# Designing a minibinder against a Nocardioides WXG100 protein

The target is a WXG100 family type VII secretion target from Nocardioides.

Target sequence: MPEVGGDLETLRNLHKGLGELGDQAQDMKSKGDGHLNQAVWKGHNADKFRSAWNDFKPAFDKLQTALHEGRDDVRTQHNNIAAATGESASI

Starting minibinder: SEKREILRGGYEFFQPPLAEIFGLSEQTIGDIFDKALDEADEDEDEEDIVERFFRALREEVERKKGGKDLLDEIKLRILRDLFIAFVRKATD

Predicted starting complex, target first:
Amino acid sequence: MPEVGGDLETLRNLHKGLGELGDQAQDMKSKGDGHLNQAVWKGHNADKFRSAWNDFKPAFDKLQTALHEGRDDVRTQHNNIAAATGESASI
Amino acid sequence: SEKREILRGGYEFFQPPLAEIFGLSEQTIGDIFDKALDEADEDEDEEDIVERFFRALREEVERKKGGKDLLDEIKLRILRDLFIAFVRKATD
Repeated sequence: MPEVGGDLETLRNLHKGLGELGDQAQDMKSKGDGHLNQAVWKGHNADKFRSAWNDFKPAFDKLQTALHEGRDDVRTQHNNIAAATGESASI
Repeated sequence: SEKREILRGGYEFFQPPLAEIFGLSEQTIGDIFDKALDEADEDEDEEDIVERFFRALREEVERKKGGKDLLDEIKLRILRDLFIAFVRKATD
């Protein structure tokens, strides 16, 4: 059974990780554009891939938003627990 | 095949982020992907190949970390679903 301090540490790690993954999702979108602009891949399949990529890109924005909203929910849970138990300062 | 070529292109797109996110070499991830492809039947759906790839990737992530990690589980699921969703759109 995790201790209260262990639960808060887990929530801090999750908060950081979700924020980072959301940032990484946006980075993947930007680097994917660069990759496709530089690629020499040609032909029908390459054209389908590029078209699909352009239609798919908003998914990275939605993913970043969802991950950062999840991060914010974790922060709220952490801070509520910390306040209720007299633990460390808020994150 | 056309779908397999698109799958390989998608893999090449996802390999660098996977390596960075999980701290694995691109060679290690490539070996896992090649094995998932080599095990595939000729008519196997690309989604099933991606699923097999991510199951093996999970095992390697857990081996490197020395056990299961909640954040890694979340990342693996999200990246798998993202990769599958892209492959489906690109092969539609």

All structures and outcomes here were predicted by a model, and none has been tested experimentally.

## The aromatic patch around target F49 and F56

The first step made two changes in the binder's helix 1, E12F and F13I, and predicted affinity decreased sharply. F12 only grazed target H35, while I13 met the same target residues as F13 had: G32, F49 and W53. Binder E20 even gained a salt bridge to target K31. These contacts did not explain the drop, and the starting sequence remained the working design.

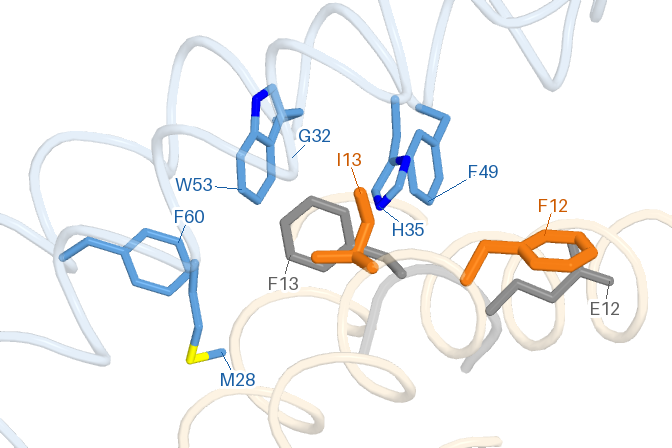
E12F and F13I near target G32, H35, F49 and W53, with old side chains gray, new ones orange and target residues blue. Dashes in these pictures mark polar contacts in a single prediction; only those that persist from model to model count as bonds in the text.

Next came I6G and K89I, which were predicted to weaken binding greatly. Binder I6 had only brushed target N45 and F49, but K89, in helix 4, had lain against target A52, D55 and F56. The model could not place the variant reliably. Glycine may have loosened helix 1, or isoleucine may have suited the acidic D55 less well than lysine.

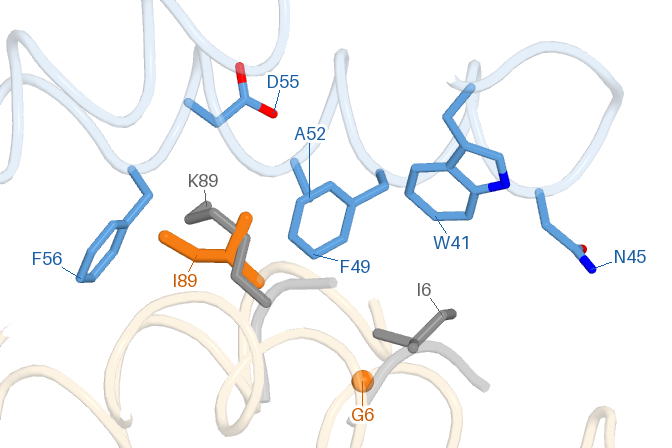
I6G and K89I with target N45, F49, A52, D55 and F56.

Step 3 paired F13I with A90V, and predicted affinity increased. Binder A90 had hardly reached target K48 and A52, whereas the larger valine settled against F49 and A52, plausibly covering more nonpolar surface. I13 held on to target F49 and W53 but lost G32. Both changes entered the working design, showing that isoleucine at 13 could work with a different partner change.

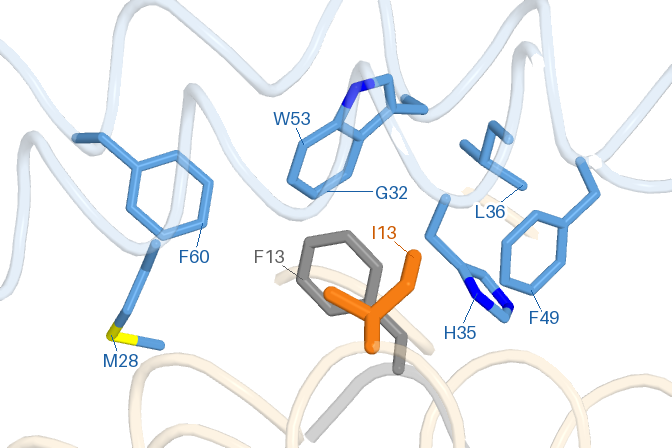
F13I with target G32, L36, F49 and W53.

With L79R and L82W, the binder was far less likely to bind, by the model. Both leucines had touched target M28, and L82 also nestled against F56, F60 and L63. No dependable pose emerged. A charge and a bulky ring could each be hard to accommodate on this greasy surface, and the pair was dropped.

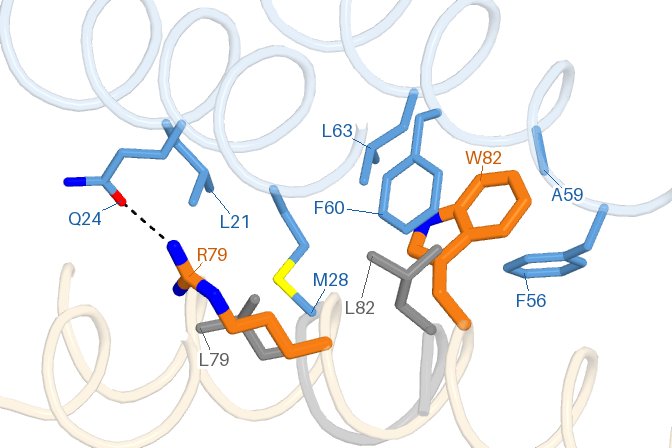
L79R and L82W with target M28, F56, F60 and L63.

F14H and F86V, in step 5, brought a large decrease in predicted affinity. The more polar H14 still touched target M28, as F14 had. Binder F86 had spanned target F49, A52, W53 and F56, but valine reached only F49 and F56. Lost aromatic packing was a plausible cause, though either change could have been responsible.

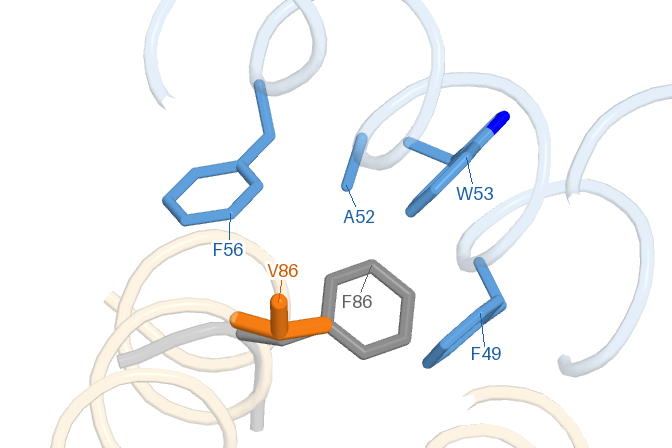
F86V with target F49, A52, W53 and F56.

## The ends and edges of the interface

Step 6 tried E5L and L71G, which were predicted to weaken binding severely. Binder E5 had hydrogen-bonded to target W41 and N45, which a leucine side chain cannot do. At the far end, L71 had rested on target G17, and glycine left no side chain to cover it. The variant's pose was too uncertain to tell which loss mattered.

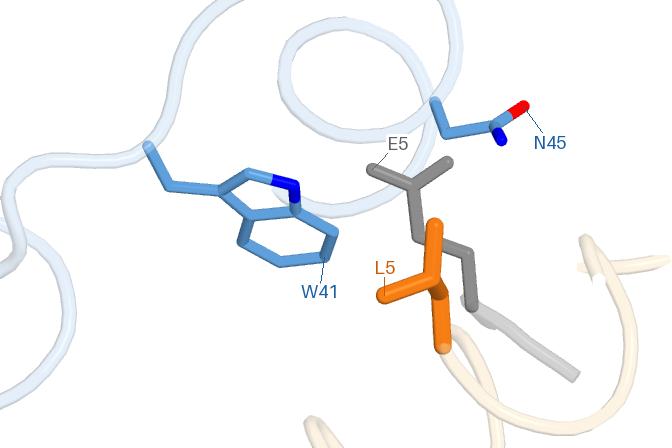
E5L with target W41 and N45.

Predicted affinity fell steeply with F14A and I21F. Binder position 21, previously touching target Q24, now reached target L21 and M28 too, but A14 lost hold of M28. Elsewhere, binder E5 came away from target W41, and I13 from W53. The larger residue at 21 apparently could not compensate, or itself displaced the helix.

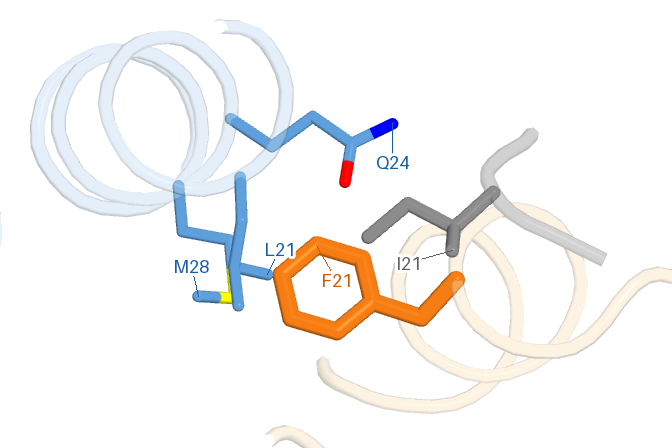
I21F with target L21, Q24 and M28.

Step 8 made the single change P16E, and predicted affinity increased. The binder's proline had made no lasting contact, whereas glutamate lay along target K31 and formed a salt bridge with it. Binder I13 regained target G32, although I78 lost target L21. Charge pairing probably helped, and removing a proline may also have steadied helix 1. E16 joined the working design.

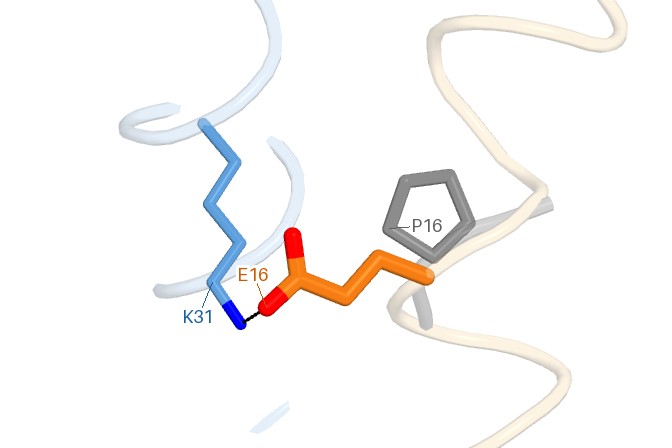
P16E with target K31.

Together, E5I, L71F and V90I left the binder much less likely to bind, by the model. The old side chains had touched widely separated parts of the target: E5 at W41 and N45, L71 at G17, and V90 at F49 and A52. With no trustworthy pose for the variant, the loss could not be traced to any one site.

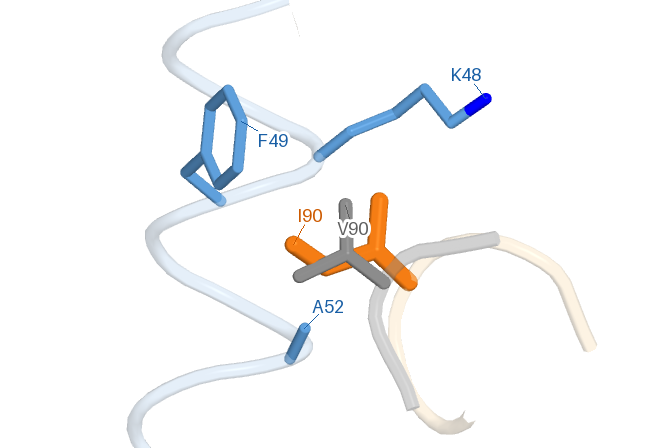
V90I with target K48, F49 and A52.

Step 10 combined E12F, F22L and L71M, and was predicted to strengthen binding. Binder F12 rested against target H35 and A39, where glutamate had only skimmed H35. The long, flexible M71 extended beyond target G17 to L14 and L18, while position 22 stayed out of contact. Binder F14 also reached target F60, and E16 hydrogen-bonded to H35. Broader nonpolar coverage may explain the gain, and all three changes were kept.

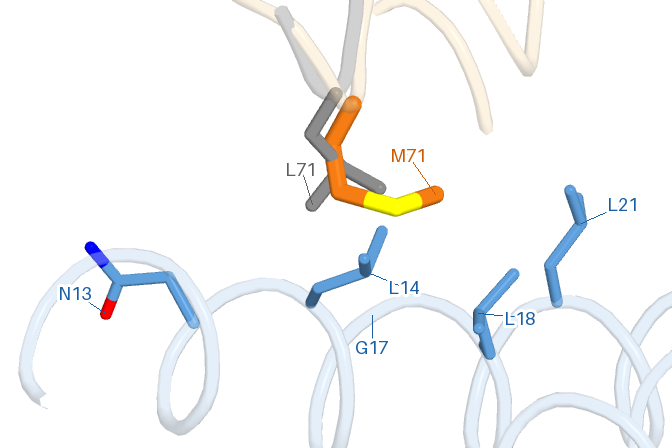
L71M with target L14, G17 and L18.

## Binder helix 2

I29V left predicted affinity essentially unchanged. Neither side chain made steady contact with the target, so trimming a methyl group here had little to act on at the interface. The working design kept I29.

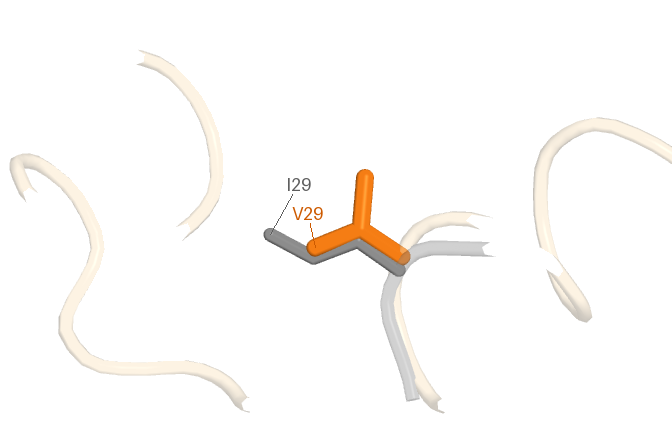
I29V, with no target residue close enough to be drawn.

## The target's face from K31 to F60

Step 12 introduced E5Q, I6V and F14S, and the model predicted far weaker binding. Q5 lost the hydrogen bond to target N45, V6 brushed target F49 much as I6 had, and S14 gave up target F60. The salt bridge between binder E2 and target K48 also disappeared. Every replacement of F14 had now accompanied a large loss, suggesting that its ring mattered, although it was never changed alone.

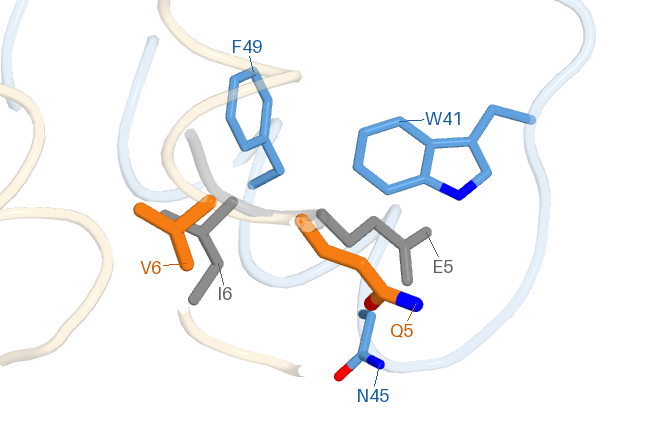
E5Q and I6V with target W41, N45 and F49.

With I6L, I13Q and L82M, the binder was about as likely to bind as before, by the model. L6 made fuller contact with target N45, K48 and F49. Q13 kept target L36 and W53, added F49 and hydrogen-bonded to the backbone of G32. M82 traded target M28 for A59, and binder E16 lost its bond to H35. Gains and losses may have cancelled, and the working design stood.

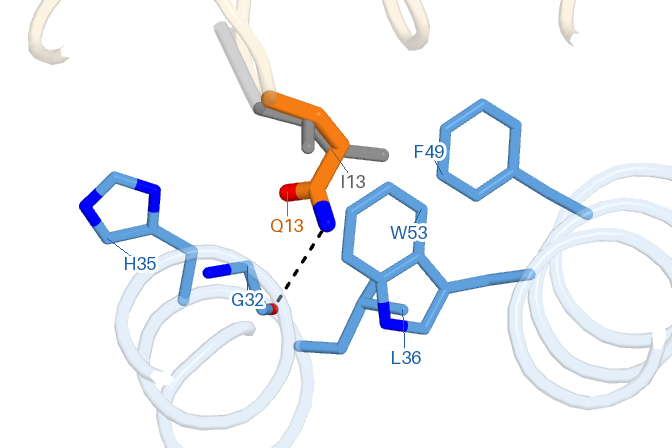
I13Q with target G32, L36, F49 and W53.

Step 14, made up of E20I, M71L and F86Y, decreased predicted affinity. I20 could not form the salt bridge to target K31, and L71 retreated from target L14 and L18 to G17 alone. Y86 preserved the phenylalanine's contacts and added a hydrogen bond to the backbone of target F49. The losses at 20 and 71 seemed the likelier cause, and none of the changes was kept.

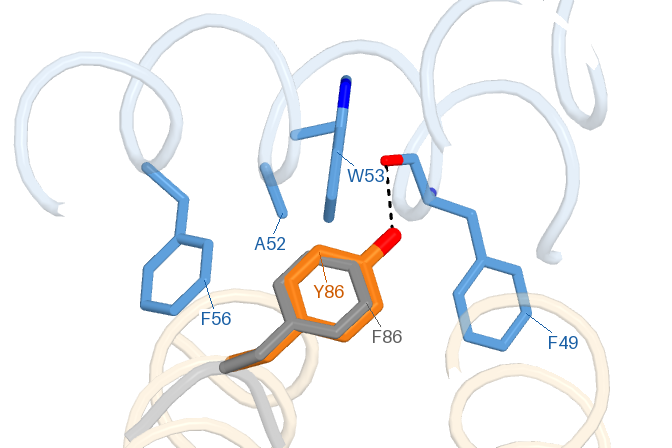
F86Y with target F49, A52, W53 and F56.

F12M and P17S were predicted to strengthen binding. Binder position 12 kept target A39 but exchanged H35 for L36, a natural nonpolar partner for methionine. S17 touched target M28 just as proline had, so any benefit there may have come from a more regular helix. Binder F14 gained target W53, while E2 and E5 settled against N45 and W41, respectively. Both changes passed into the working design.

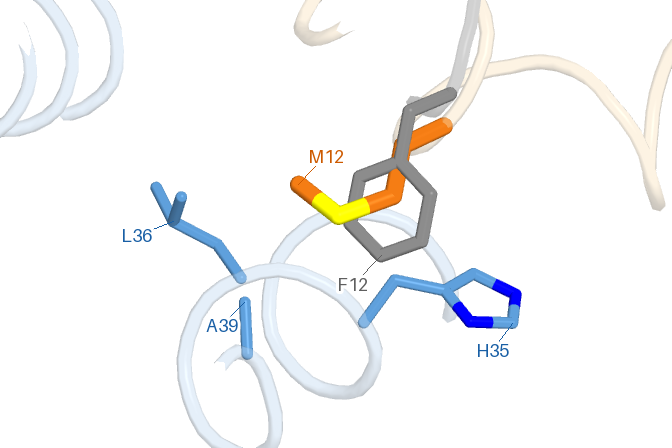
F12M with target H35, L36 and A39.

Step 16 tested E5D, M12F and I78V, with no appreciable shift in predicted affinity. The shorter D5 lost target W41 and N45, F12 moved back from L36 to H35, and V78 still touched L63. Binder E2 also lost its salt bridge to target K48. These polar contacts therefore appeared dispensable, at least in this combination. The working design stayed as it was.

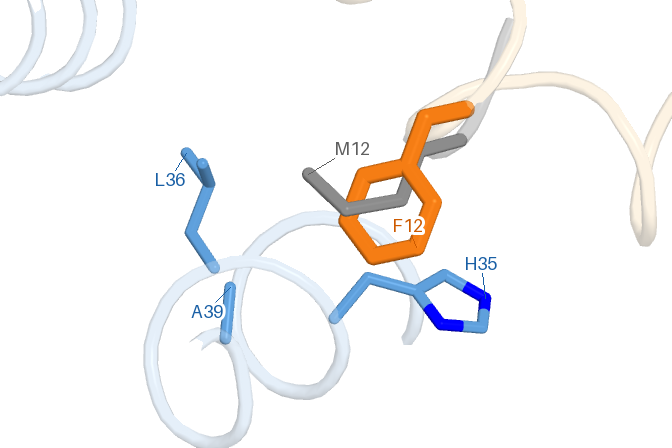
M12F with target H35, L36 and A39.

Predicted affinity also held level with G10L and V90Y. Binder L10 leaned on target F49, which glycine had scarcely touched, and Y90 added target K48 to the valine's F49 and A52. Binder K89, meanwhile, slipped off target A52. Extra bulk here brought no evident benefit, and neither change was adopted.

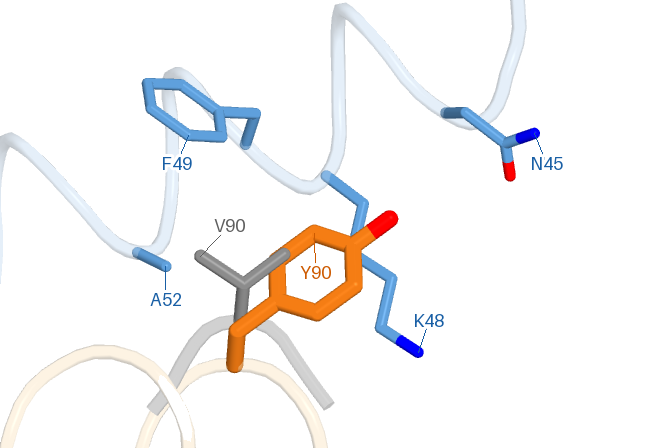
V90Y with target K48, F49 and A52.

Step 18 made I13H alone, and predicted affinity decreased. Histidine kept the isoleucine's contacts with target G32, L36, F49 and W53, and a backbone hydrogen bond to H35 appeared. However, binder M12 lost target L36 and A39. Because glutamine had been tolerated at 13 alongside other changes, the ring's effect on its neighbour seemed a better explanation than polarity alone. I13 stayed.

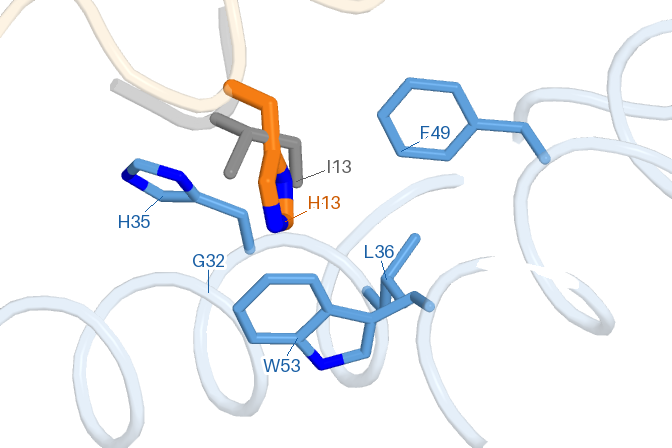
I13H with target G32, H35, L36, F49 and W53.

## The whole interface

The best design came from step 15 and carried E12M, F13I, P16E, P17S, F22L, L71M and A90V relative to the start. It was predicted to bind much more strongly than the starting design, with a confidently modelled interface.

Final sequence: SEKREILRGGYMIFQESLAEILGLSEQTIGDIFDKALDEADEDEDEEDIVERFFRALREEVERKKGGKDLMDEIKLRILRDLFIAFVRKVTD

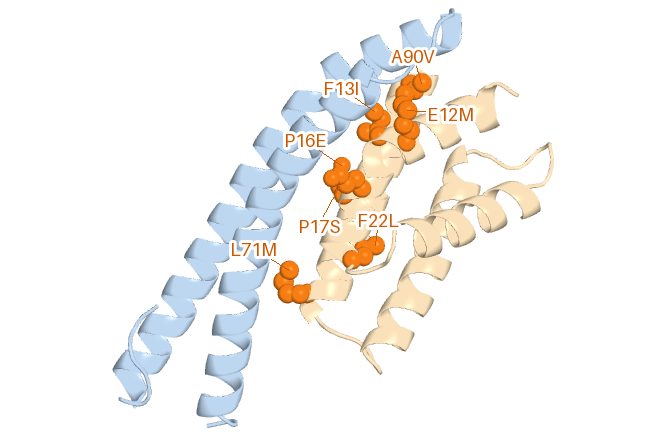
The final complex, with the target pale blue, the binder pale orange and side chains that differ from the start as orange spheres.

The predictions favor a nonpolar core, built from binder helices 1 and 4, against target M28, F49, W53, F56 and F60. They favor aromatic rings at binder 14 and 86, leucine at 79, leucine or perhaps methionine at 82, and isoleucine over histidine at 13. At the margins, they favor methionine at 12 for target L36 and A39, methionine at 71 for target L14 and L18, and valine at 90 for target F49 and A52, where tyrosine showed no advantage.

Among polar contacts, the predictions most clearly favor glutamate at binder 16, opposite target K31, with weaker support for keeping E20 and K89. The bonds made by binder E2 and E5 looked less essential, though nonpolar residues at 5 appeared only in much poorer designs.

The predictions argue against shrinking binder 14 or 86, putting glycine at 6 or 71, and forcing charge or bulk into 79 and 82. Most of these changes were tested in combination, so the evidence against each one is indirect.